The target is thioredoxin domain-containing protein 17 from Oppiidae, possibly a single domain of it. The binding site lies near its C-terminus, where a strand and a helix present a hydrophobic patch with polar and acidic edges.

Target sequence: MKEIIVNNDFQTLLQTIEDISKDKSKSILVLLTGSKDPNGQSWCPDCVRAEPVIHDVLSDKSDDTVLVTTYIDRDPWKKADNSFRTHSQLRAKCVPTLINWQTSNRLEEGQLLDKQLLEMLLEE

Starting 66-residue minibinder: NLMKEAILRTLRLMKRQTFRDLLATIKEIERRGSGGEAERAKQEARRIARARWAELREMMAAVRAQ

All structures and outcomes here are computed, and none comes from an assay. Each mutant is compared with the parent sequence, the best design up to that point. Mutations are always in the binder.

## Position 19

Q: Does methionine in place of Phe19 weaken predicted binding?

A: Yes, it is predicted to be weaker. Both side chains reach from helix 1 to the target's Asn105, Leu107, Met120 and Leu121, but flexible methionine may fill this patch less snugly than a ring. The binder's Ile26 and Arg46 also lose contacts. Phe19 stays.

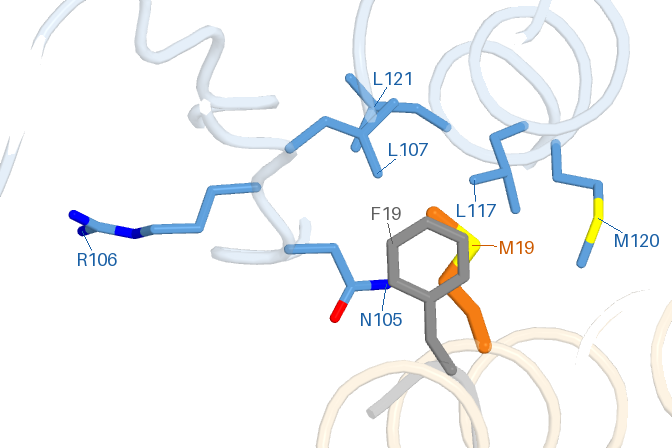
Methionine in place of Phe19 near the target's Leu107 and Met120, with the old side chain gray, the new one orange and target residues blue. Only one of the repeated predictions is pictured each time, with dashes for its possible hydrogen bonds; the discussion ignores those that don't recur across predictions.

## Position 46

Q: What does isoleucine in place of Arg46 do to binding?

A: It greatly enhances predicted binding. On helix 2, arginine forms a salt bridge with the target's Asp114 and a hydrogen bond to Gln116. Isoleucine simply rests against Gln116, while the binder's Lys42 takes over the bridge and Arg16 bonds to the backbone of target Thr103. A compact side chain may let the helices settle better. This mutant becomes the parent sequence.

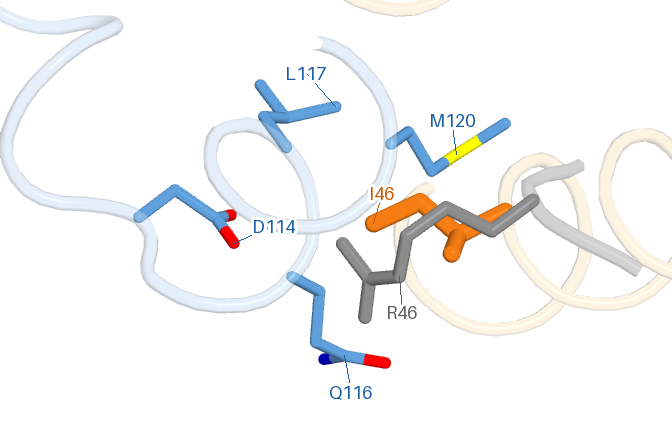
Isoleucine in place of Arg46, with the target's Asp114 and Gln116.

## Position 19, valine

Q: Does the mutant with valine in place of Phe19 gain or lose affinity?

A: It loses a great deal of predicted affinity. Valine reaches the target's Met120 but not Asn105, Leu107 or Leu121, and the binder shifts position. It is probably too short for the patch, and Phe19 is kept.

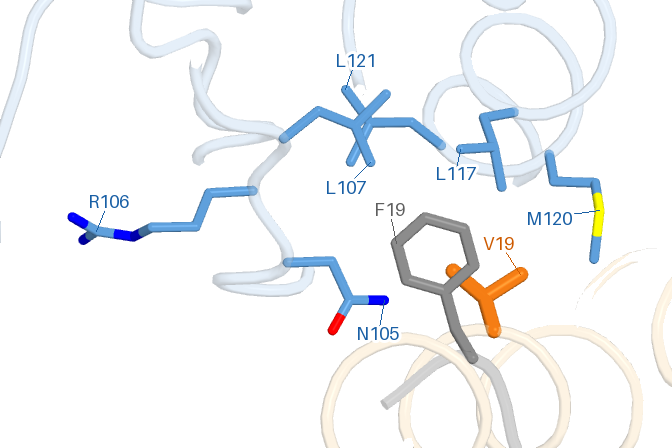
Valine in place of Phe19, with the target's Leu107, Met120 and Leu121.

## Position 57

Q: Can you tell me whether asparagine in place of Arg57 improves or worsens binding?

A: Neither; the prediction looks neutral. Arginine pairs from helix 2 with the target's Glu123, whereas asparagine makes no lasting contact. This salt bridge seems dispensable, but the parent sequence stands.

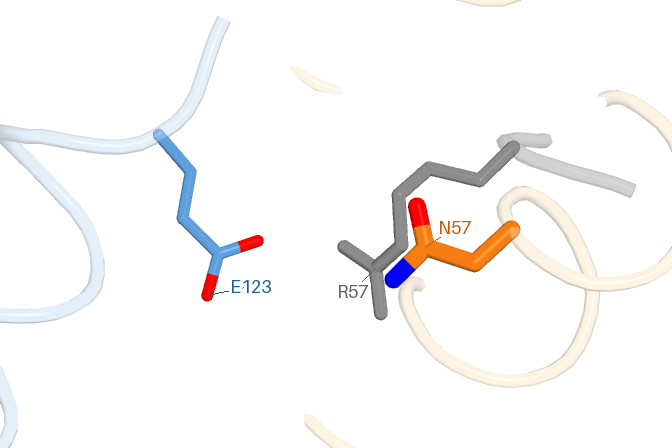
Asparagine in place of Arg57, with the target's Glu123.

## Positions 20 and 50

Q: For tighter binding, is it worth synthesizing histidine in place of Arg20 with alanine in place of Arg50?

A: No, it is predicted to bind worse. On helix 1, histidine hydrogen-bonds to the target's Asn105, which arginine only grazes. On helix 2, alanine touches Gln116 but gives up arginine's salt bridges to Glu119 and Glu123 and its contact with Met120. Either mutation could contribute, and neither is kept.

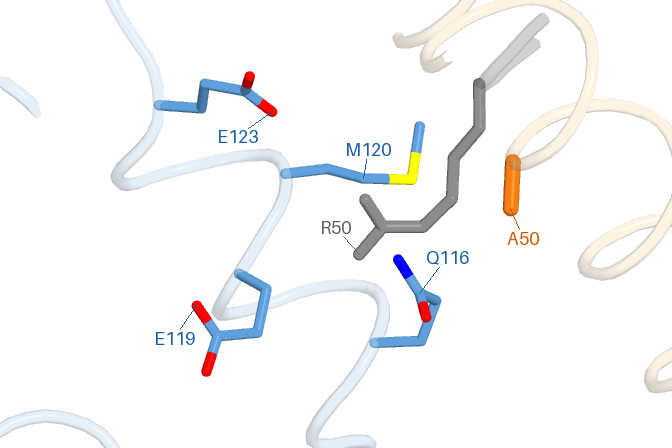
Alanine in place of Arg50, with the target's Glu119, Met120 and Glu123.

## Position 15

Q: Does proline in place of Lys15 make this a weaker binder?

A: Yes, according to the prediction. Lysine hydrogen-bonds to the backbone of the target's Glu124, which proline hardly reaches. Proline may also distort helix 1, consistent with the binder's neighbouring Arg16 losing its bond to target Thr103. Lys15 remains.

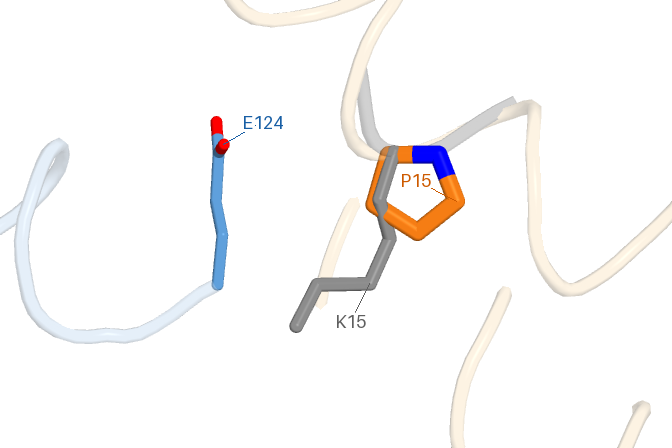
Proline in place of Lys15, with the target's Glu124.

## Position 23

Q: What does glutamine in place of Leu23 do to binding?

A: It sharply impairs predicted binding. Leucine lies against the target's Leu107 and Leu117. Glutamine keeps Leu107 and hydrogen-bonds to Gln111 and the Arg106 backbone, but loses Leu117. Polar bonds apparently cannot replace this hydrophobic fit, so Leu23 stays.

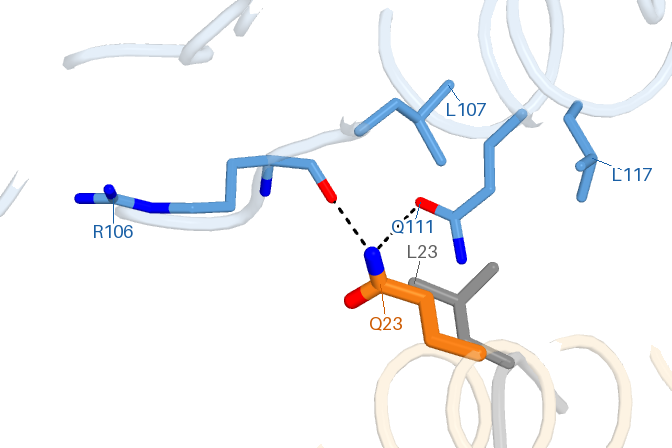
Glutamine in place of Leu23, with the target's Leu107, Gln111 and Leu117.

## Positions 20 and 50 again

Q: With histidine in place of Arg20 and asparagine in place of Arg50, is affinity gained or lost?

A: Neither; predicted affinity is conserved. Histidine makes no stable contact this time. Asparagine loses both salt bridges but, unlike alanine, still touches the target's Met120, suggesting that this contact matters more than the bridges. The binder's Lys15 also pairs with target Glu123, which may compensate. The parent sequence is unchanged.

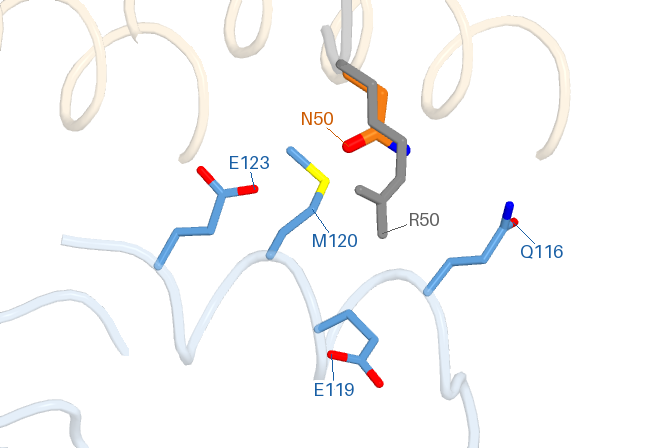
Asparagine in place of Arg50, with the target's Glu119, Met120 and Glu123.

## Position 26

Q: Does valine in place of Ile26 improve or worsen binding?

A: It worsens predicted binding. Isoleucine extends from helix 1 to the target's Leu117, and valine, one carbon smaller, falls short. The binder's Leu22 picks up Leu117, apparently without making up the loss. Ile26 is retained.

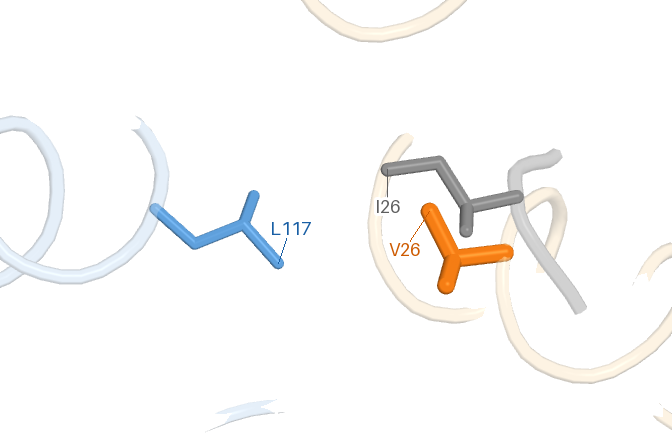
Valine in place of Ile26, with the target's Leu117.

## Positions 43 and 46

Q: Is arginine in place of Gln43, with valine in place of Ile46, worth making for tighter binding?

A: Probably not; predicted binding looks unchanged. Valine still leans on the target's Gln116, while arginine drops glutamine's hydrogen bond to that residue. The bridge from binder Lys42 to target Asp114 also disappears, so neither polar link looks essential. The pair is not adopted.

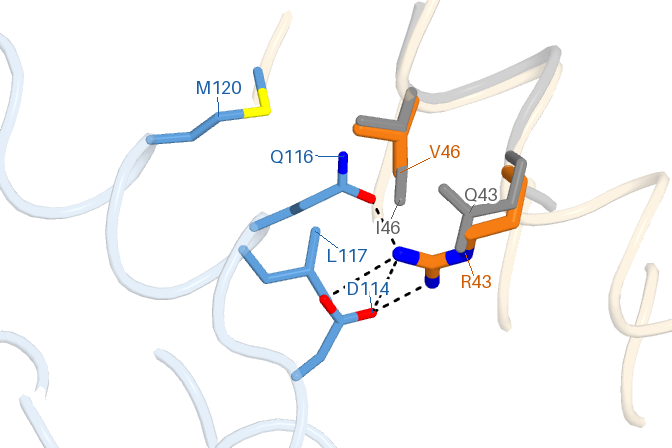
Arginine in place of Gln43 and valine in place of Ile46, with the target's Asp114 and Gln116.

## Position 46, valine

Q: Does valine in place of Ile46 weaken binding on its own?

A: No, predicted binding is about the same. Valine only brushes the target's Gln116 and Met120, so close contact with Gln116 may matter less than having a compact, nonpolar residue here. Ile46 stays.

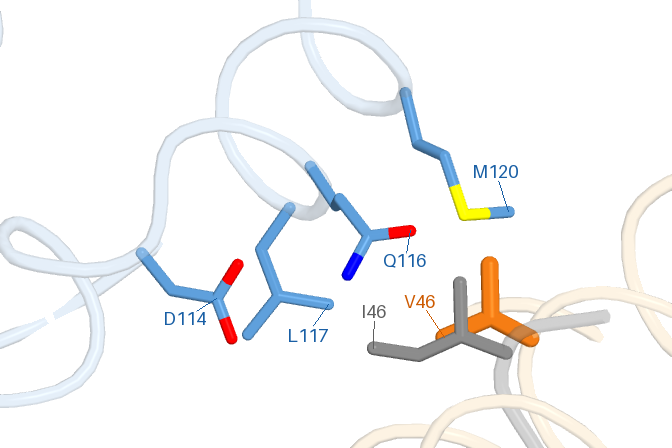
Valine in place of Ile46, with the target's Gln116 and Met120.

## Position 22

Q: What does phenylalanine in place of Leu22 do to binding?

A: It severely impairs predicted binding. Leucine meets the target's Met120, whereas the ring meets Leu117. Along helix 1, Leu23 loses target Leu107, and Lys15 and Arg16 change partners. The ring is probably too bulky, and Leu22 is kept.

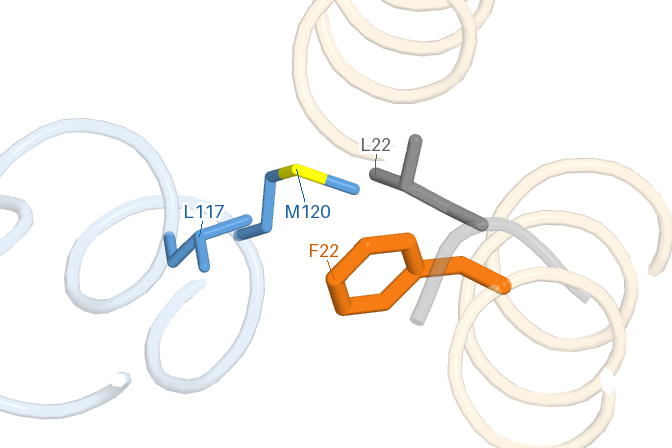
Phenylalanine in place of Leu22, with the target's Leu117 and Met120.

## Positions 41 and 53

Q: With methionine in place of Ala41 and arginine in place of Trp53, is affinity gained or lost?

A: It gains predicted affinity. Both positions are on helix 2, and neither residue at 41 holds a target contact. Tryptophan lies against the target's Met120 and Glu123. Arginine still touches Met120, hydrogen-bonds to the backbone of both, and forms a salt bridge with Glu123. That plausibly suits this acidic edge, although the mutations are not tested separately. Both enter the parent sequence.

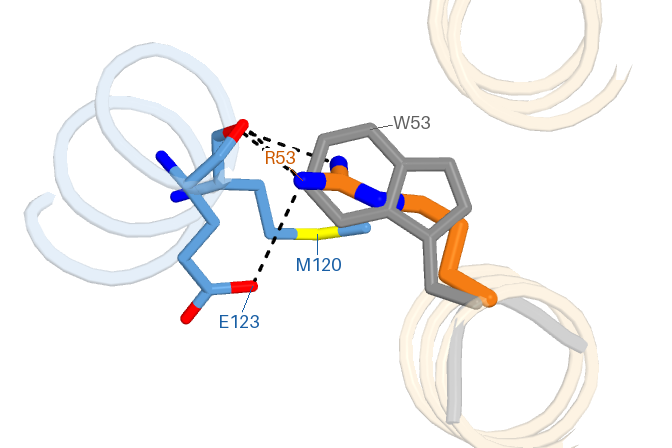
Arginine in place of Trp53, with the target's Met120 and Glu123.

## Positions 12 and 16

Q: Does histidine in place of Arg12, with leucine in place of Arg16, improve or worsen binding?

A: It worsens predicted binding. Neither residue at 12 engages the target. Leucine keeps Arg16's contact with the target's Thr103, but a backbone hydrogen bond to Asn105 is lost. Removing positive charge from helix 1 near the target's acidic tail may also hurt. Both arginines stay.

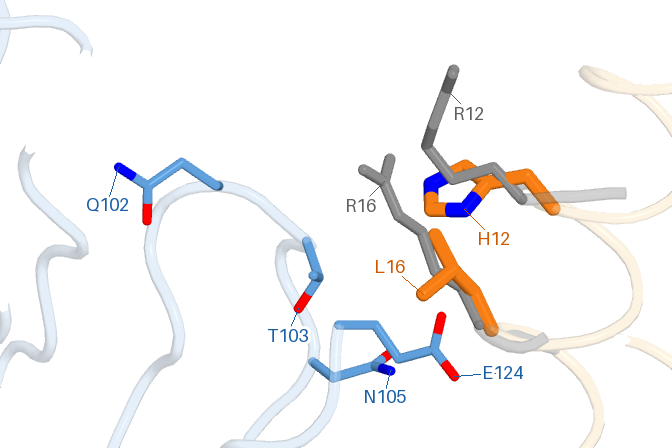
Histidine in place of Arg12 and leucine in place of Arg16, with the target's Thr103, Asn105 and Glu124.

## Positions 23 and 43

Q: Would you synthesize histidine in place of Leu23, with methionine in place of Gln43, for tighter binding?

A: No, it is predicted to bind far worse. Histidine trades the target's Leu107 and Leu117 for contact with Arg106 and a hydrogen bond to Gln111. Methionine loses the bond to Gln116. The resemblance to glutamine at 23 points to that position, without isolating it. Both mutations are dropped.

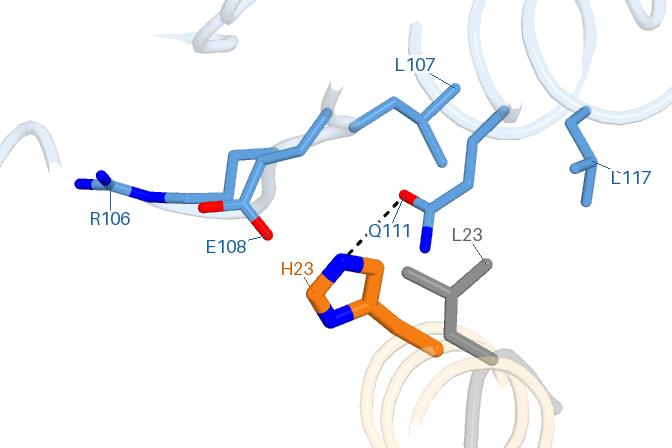
Histidine in place of Leu23, with the target's Arg106, Leu107, Gln111 and Leu117.

## Positions 19 and 57

Q: Does tryptophan in place of Phe19, with threonine in place of Arg57, weaken binding?

A: No, predicted binding holds level. Tryptophan keeps phenylalanine's partners and adds a hydrogen bond to the backbone of the target's Arg106, though other bonds lapse. Both residues at 57 merely skim target Glu124. A larger ring seems tolerated, but the parent sequence stands.

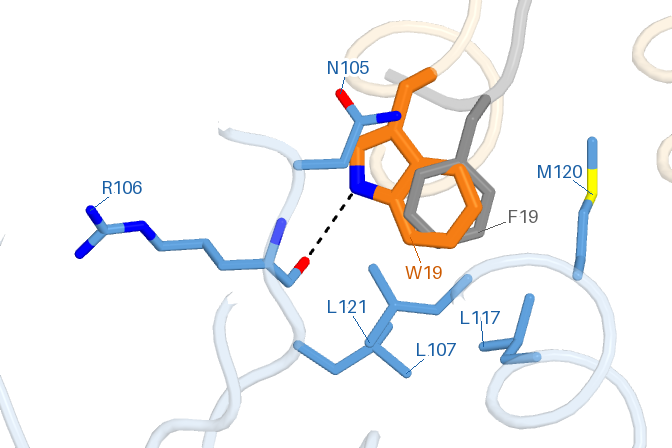
Tryptophan in place of Phe19, with the target's Arg106, Leu107 and Met120.

## Positions 43 and 50

Q: What does valine in place of Gln43, with glutamate in place of Arg50, do to binding?

A: It impairs predicted binding. Valine loses the hydrogen bond to the target's Gln116, while glutamate makes one and keeps arginine's Met120 contact. That contact is thus not enough, perhaps because the negative charge sits near the target's Glu119 and Glu123. Neither mutation is isolated, and neither is kept.

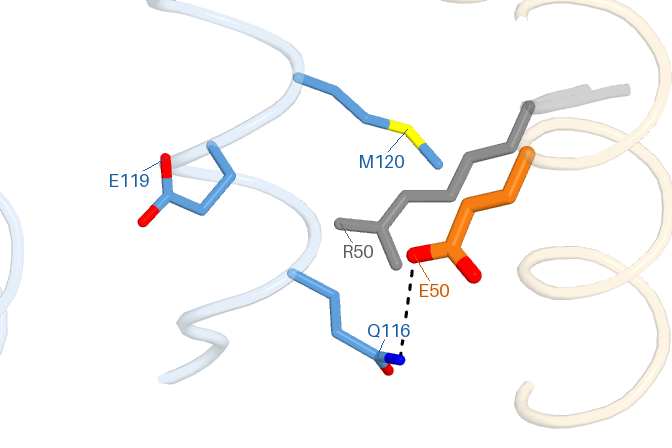
Glutamate in place of Arg50, with the target's Gln116, Glu119 and Met120.

## Positions 19 and 49

Q: With leucine in place of Phe19 and isoleucine in place of Ala49, is affinity gained or lost?

A: Neither; predicted affinity is conserved. Leucine loses the target's Leu107 but keeps Asn105, Met120 and Leu121. From helix 2, isoleucine presses against Met120, which alanine scarcely touches. The effects may offset each other, and the parent sequence stays.

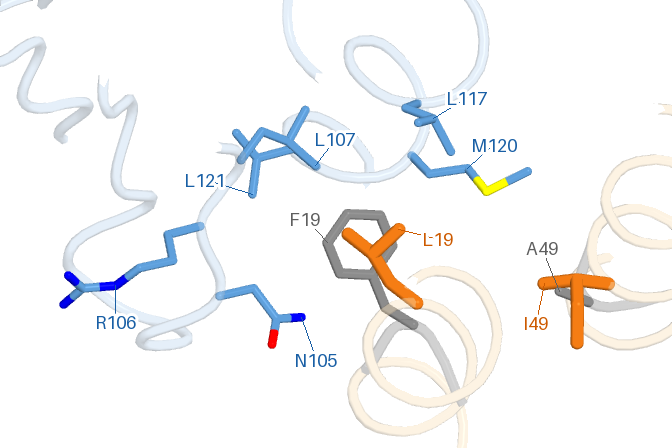
Leucine in place of Phe19 and isoleucine in place of Ala49, with the target's Leu107, Met120 and Leu121.

## What this target wants

The best design carries Met41, Ile46 and Arg53, and is predicted to bind far better than the start, with a confidently modelled interface.

Final sequence: NLMKEAILRTLRLMKRQTFRDLLATIKEIERRGSGGEAERMKQEAIRIARARRAELREMMAAVRAQ

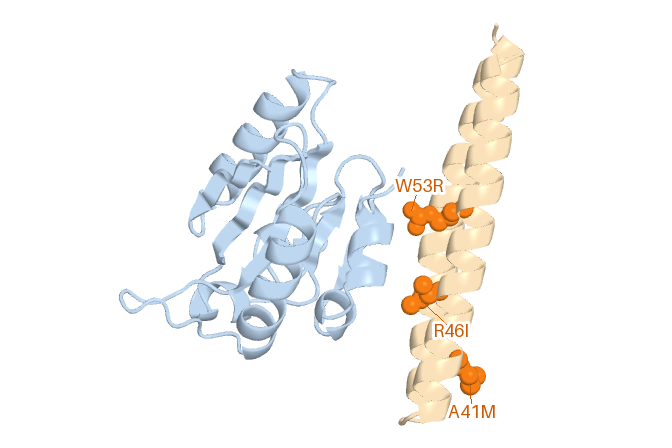
The final complex, with the target pale blue, the binder pale orange and side chains that differ from the start as orange spheres.

The predictions favor a closely fitted hydrophobic face on helix 1, covering the target's Leu107, Leu117, Met120 and Leu121. That means a large side chain at binder position 19, such as phenylalanine, with leucines at 22 and 23 and isoleucine at 26. They disfavor methionine or valine at 19, phenylalanine at 22, polar residues at 23, valine at 26 and proline at 15.

On helix 2, they favor isoleucine or valine over arginine at 46, and arginine at 53 facing the target's Glu123, seen only alongside Met41. Paired mutations also suggest keeping Arg12 and Arg16, and giving position 50 a side chain that reaches target Met120 without negative charge. Polar contacts from 43 and 57 appear more expendable than the hydrophobic fit.